Scientist: The binder covers a mostly helical surface of a phospholipase C/D domain-containing protein from Peptoniphilaceae, a mix of hydrophobic and polar side chains.

The target: MIRHYKDESIKYISKEIVLLIHLFRYSKLEDLTKIQNNYFSRKIGIISHYLCDYTCYPHAYRKTYMGNMREHMLYESELNRYSATHEFEKLEFEMLKVSNDSNLTSIVEEYIEKIVSEYMYSEPSFSNDLNFGFLLAYKITSFIIEAIHSYNEEMSYQFI

The starting minibinder, with two helices: MSKARLKLIKSIFKEGFEALLKEAEEEAEDEEEEEEERGSPRPWFNIFQRAFKQLEKKAEEEE

Colleague: Every structure and binding outcome here is computed, not measured. Each step mutates the parent, the best design so far.

Scientist: Would the Glu23Gly, Pro41Arg variant be a stronger or weaker candidate?

Colleague: Neither; it is predicted to be equivalent. Gly23 gives up a salt bridge to target Arg42, and Arg41 only grazes target His49, where proline packed. A new salt bridge from binder Glu33 to target Arg3 may compensate.

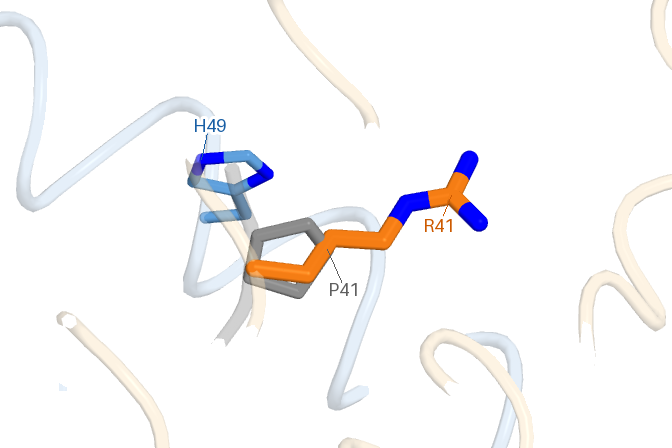
Pro41Arg beside target His49, with the old side chain gray, the new orange and target residues blue. Dashes in these pictures mark polar contacts in a single prediction; the description keeps to bonds found in a majority of the models.

Scientist: Briefly: Leu20Met, Glu23Asp and Phe48Tyr, and binding?

Colleague: They impair it, in the prediction. Met20 and Asp23 keep their predecessors' partners. Tyr48 hydrogen-bonds to the backbone of target Ser48 but leaves Cys52. Its hydroxyl may suit this hydrophobic spot poorly, though that change isn't isolated.

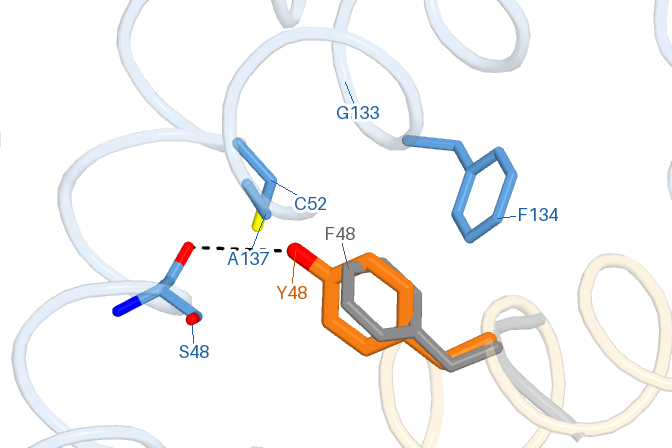
Phe48Tyr among target Ser48, Cys52, Phe134 and Ala137.

Scientist: Would the binder bind better or worse after Ser40Thr and Trp44Ile?

Colleague: Far worse, as modelled. Trp44 lies against target Cys52, Cys56, Leu79 and Gly133; the smaller isoleucine reaches only His49 and Cys52, probably leaving a gap. Thr40 also loses serine's faint contacts.

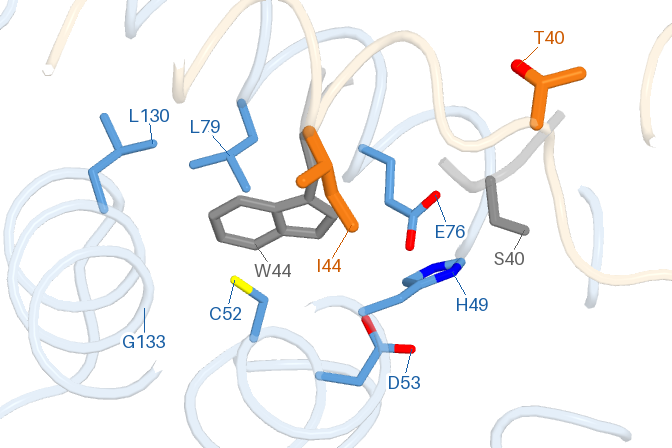
Trp44Ile and Ser40Thr near target His49, Cys52, Glu76 and Leu79.

Scientist: Say whether Met1Glu, Arg38Val and Arg50Gln raise binding.

Colleague: They don't; predicted binding is flat. Glu1 adds a hydrogen bond to target Tyr138, and the previously idle position 38 now meets target Met1 and His4. Gln50 loses arginine's hydrogen bonds to target Asn80 and Ser83, so gains and losses may cancel.

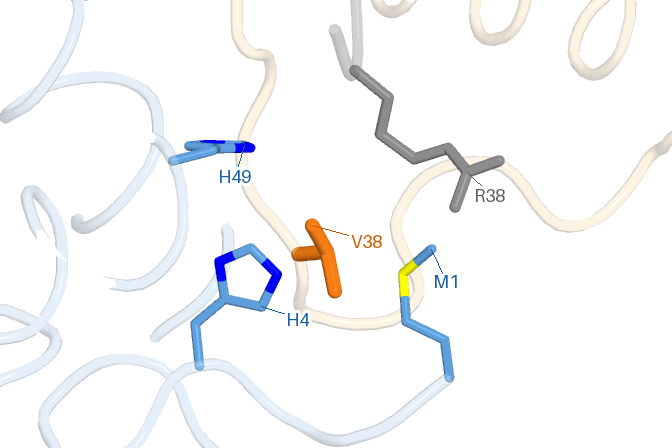
Arg38Val near target Met1 and His4, with the old binder laid onto the new pose.

Scientist: Claim: the Arg5Glu, Glu36Tyr, Lys58Arg variant binds better than the parent. Agree or disagree?

Colleague: Agree, it is predicted to, and it becomes the parent. Glu36 had no steady partner, whereas Tyr36 rests on target Met69 and Met73, good company for an aromatic ring, and makes a backbone hydrogen bond with His72. Arg58 keeps lysine's bond to the target's Phe88 backbone. Glu5 hydrogen-bonds to target Ser142 but trades a salt bridge with Glu146 for a nearby like charge, so not every mutation need be helping.

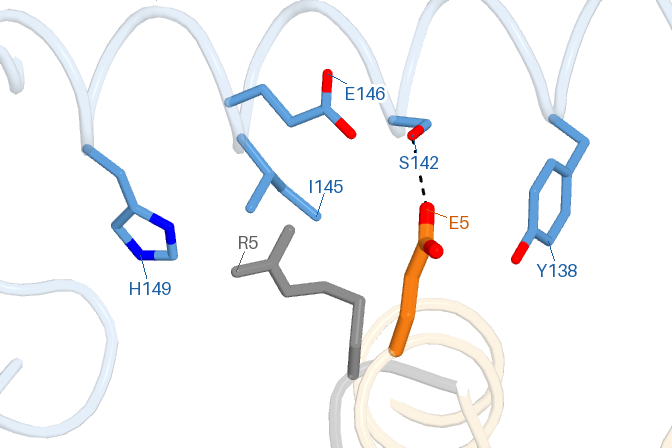
Arg5Glu near target Ser142, Ile145, Glu146 and His149.

Scientist: Would Phe17Leu, Tyr36Phe and Ala51Leu make a stronger or weaker candidate?

Colleague: Much weaker, the prediction suggests. Leu17 leaves target Ser48, and Phe36 keeps Met69 but loses Met73 and His72. Leu51 puts more bulk against target Phe88 and Phe134, possibly crowding them. Any of these could contribute.

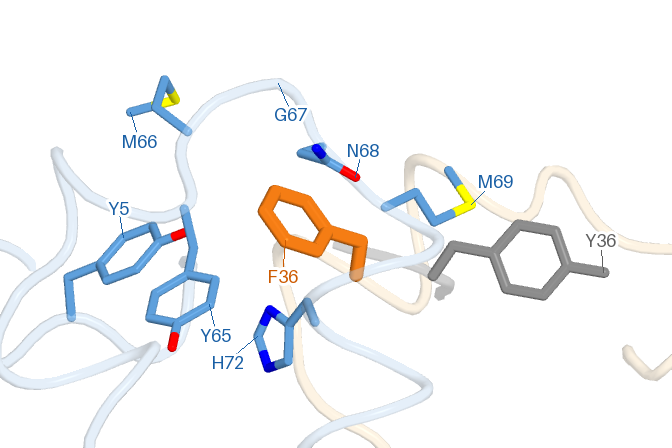
Tyr36Phe near target Tyr65, Met69 and His72.

Scientist: Briefly: Gly39His and Pro43Ala, and binding?

Colleague: They improve predicted binding, and both carry forward. Gly39 only skimmed the target; histidine lies against Met73 and Glu76 and hydrogen-bonds to Ser77 and the Met73 backbone. A polar ring plausibly suits this partly polar patch. Ala43 keeps proline's contact with target Asn80 but drops Glu76, while binder Ser40 gains a hydrogen bond to target His49.

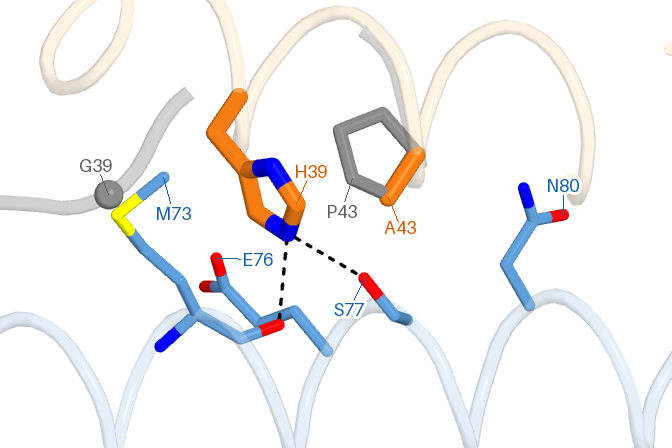
Gly39His and Pro43Ala by target Met73, Glu76, Ser77 and Asn80, with the old binder laid onto the new pose.

Scientist: Would it bind better or worse after Leu20Tyr, Asn46Ala and Phe52Arg?

Colleague: Much worse, by the prediction. Phe52 sits against target Phe134 and Tyr138, an aromatic patch that arginine scarcely reaches. Ala46 loses the hydrogen bond to target Asn80. Tyr20 gains bonds to target His4 and His49 but leaves Gly45.

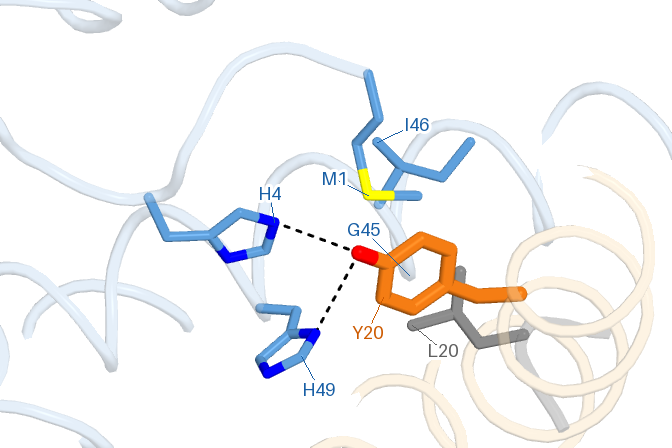
Leu20Tyr among target His4, Gly45, Ile46 and His49.

Scientist: Say whether Leu6Val and Ala19Ile raise binding.

Colleague: They don't; modelled binding stays level. The shorter Val6 pulls back from target Tyr138, while Ile19 adds target Asn38 to its contact with Arg42, perhaps an even trade.

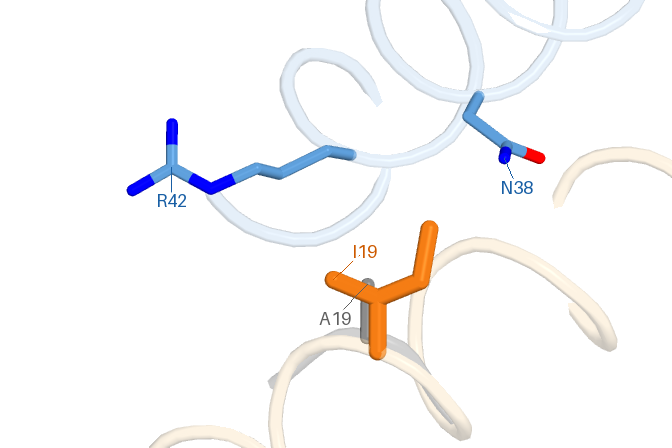
Ala19Ile beside target Asn38 and Arg42.

Scientist: Claim: the Ile9Ala, Glu15Asp, Ile47Phe variant beats the parent. Agree?

Colleague: Disagree; it is predicted to bind far worse. Ala9 loses isoleucine's packing against target Tyr138, Thr141, Ser142 and Ile145. Asp15 seems too short for glutamate's hydrogen bonds to target Asn37 and Ser41. Phe47 keeps target Leu130 but swaps Leu79, Asn80 and Phe88 for His86 and Phe134.

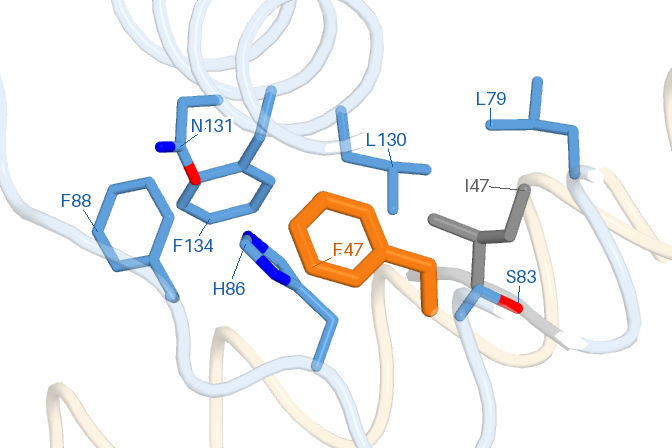
Ile47Phe among target Leu79, His86, Phe88, Leu130 and Phe134.

Scientist: Would Ile12Leu with Arg50Ile be a stronger or weaker candidate?

Colleague: Neither; it is computed to be equivalent. Leu12 covers the same target residues as isoleucine: Phe40, Ser41, Ile44 and Ile145. Ile50 rests on target Ser83 without arginine's hydrogen bonds, which again look dispensable.

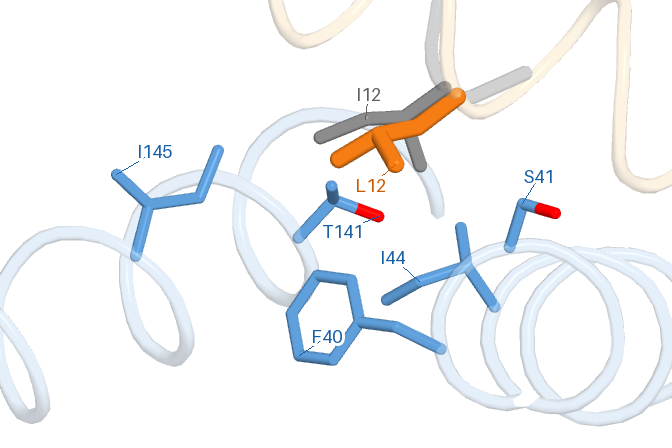
Ile12Leu against target Phe40, Ser41, Ile44 and Ile145.

Scientist: Briefly: Leu20Asp, His39Leu and Arg50Ala, and binding?

Colleague: They sharply impair predicted binding. Asp20 hydrogen-bonds to target His49 but abandons Gly45 and Ile46, putting a charge beside a nonpolar patch. Leu39 holds none of histidine's contacts, and Ala50 only brushes the target. Since other replacements for Arg50 are tolerated, the first two seem likelier causes.

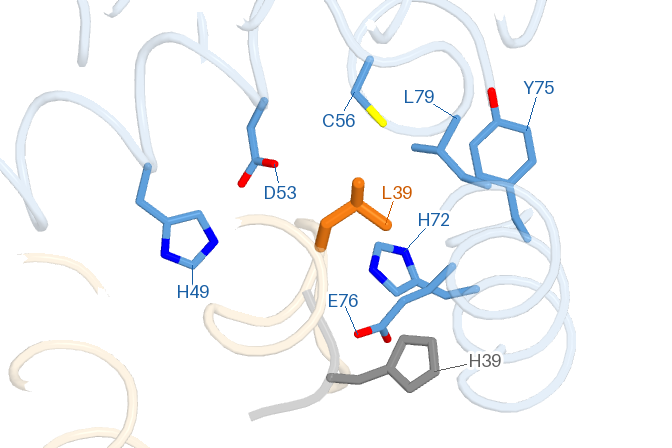
His39Leu near target His49, His72 and Glu76, with the old binder laid onto the new pose.

Scientist: Would it bind better or worse after Leu20Thr, Ser40Asn and Arg50His?

Colleague: Worse, the modelling says. Asn40 keeps serine's hydrogen bonds to target His49 and Glu76 and adds Asp53. His50 stays against target Ser83 and Ala84 without hydrogen bonds. The small, polar Thr20 hardly reaches leucine's patch, which may outweigh the added bond.

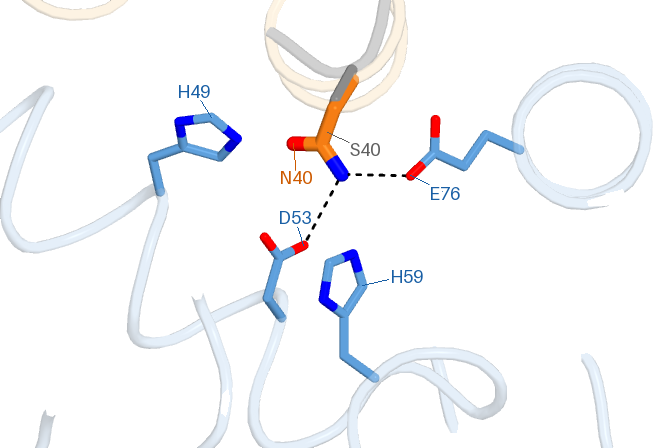
Ser40Asn among target His49, Asp53 and Glu76.

Scientist: Say whether Asn46Glu and Phe52Arg raise binding.

Colleague: They don't; predicted binding falls steeply. Glu46 preserves the contacts with target Asn80, while Arg52 again loses the packing on target Phe134 and Tyr138. Both steps containing Phe52Arg fare badly, which points to the missing ring, though it never goes alone.

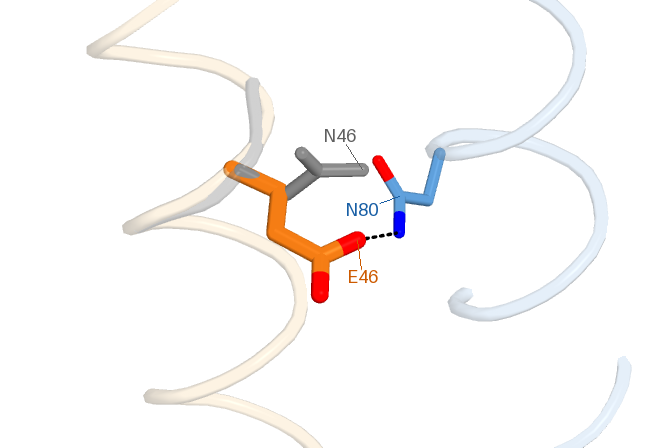
Asn46Glu beside target Asn80.

Scientist: Claim: the Glu35Met, Ser40Val, Arg58Ala variant beats the parent. Agree?

Colleague: Disagree; it is expected to bind worse. Met35 settles on target Met73, which glutamate only grazed, but Val40 cannot make serine's hydrogen bonds. Ala58 loses both the parent's salt bridge to target Glu87 and its bond to the Phe88 backbone.

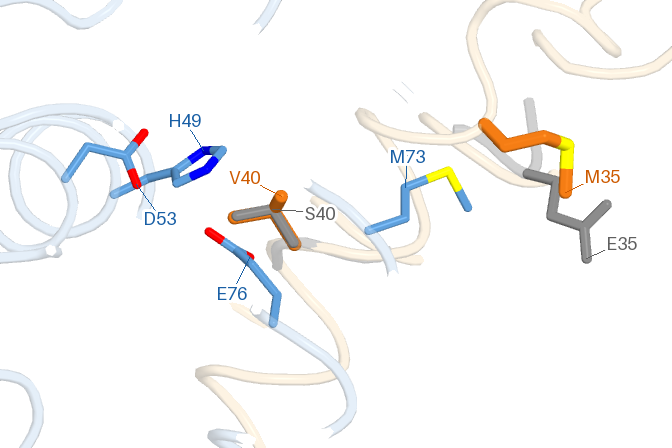
Ser40Val and Glu35Met near target His49, Met73 and Glu76.

Scientist: Would Ser40Asn with Arg58Glu be a stronger or weaker candidate?

Colleague: Weaker, as predicted. This time Asn40 hardly meets target His49 and Glu76, so its earlier bonds look unreliable. Glu58 loses arginine's contacts and may be repelled by target Glu87.

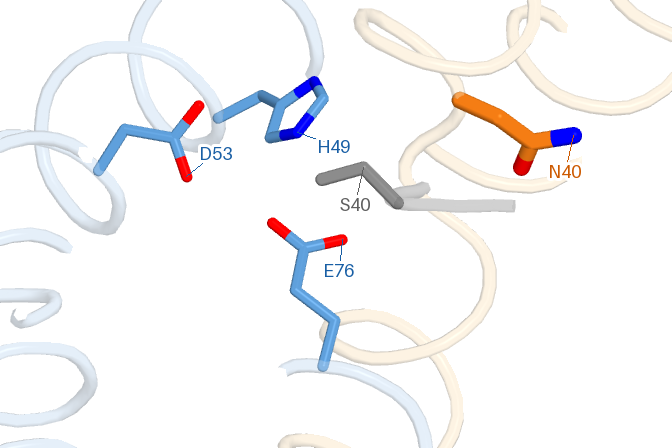
Ser40Asn near target His49, Asp53 and Glu76.

Scientist: Which design is best overall?

Colleague: The one carrying Arg5Glu, Glu36Tyr, Gly39His, Pro43Ala and Lys58Arg. It is predicted to bind far better than the start, with a confidently modelled interface.

Its sequence: MSKAELKLIKSIFKEGFEALLKEAEEEAEDEEEEEYERHSPRAWFNIFQRAFKQLEKRAEEEE

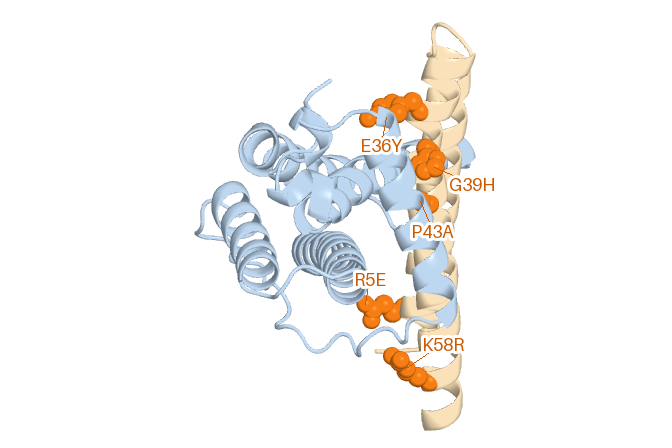
The whole final complex, target pale blue and binder pale orange, with side chains that differ from the start as orange spheres.

Scientist: What does this target want from a binder?

Colleague: Mutations come in groups, so individual roles are inferred, but the predictions favor a well-fitted hydrophobic core. On the binder's first helix, that means Ile9 and Phe13 near target Tyr138, isoleucine or leucine at 12, and Leu20 over target Gly45 and Ile46. On the second, it means Trp44 and Phe48 by target Cys52, Ile47 by Leu79, a small Ala51, and Phe52 against target Phe134 and Tyr138.

Around that core they favor Tyr36 and His39 by target Met73, Glu15 reaching target Asn37 and Ser41, a small hydrogen-bonding Ser40, and a positive residue at 58 near target Glu87. Binder position 50 looks more forgiving. They disfavor shrinking core side chains, putting charge at 20 or 52, and trading hydrophobic packing for an extra hydrogen bond.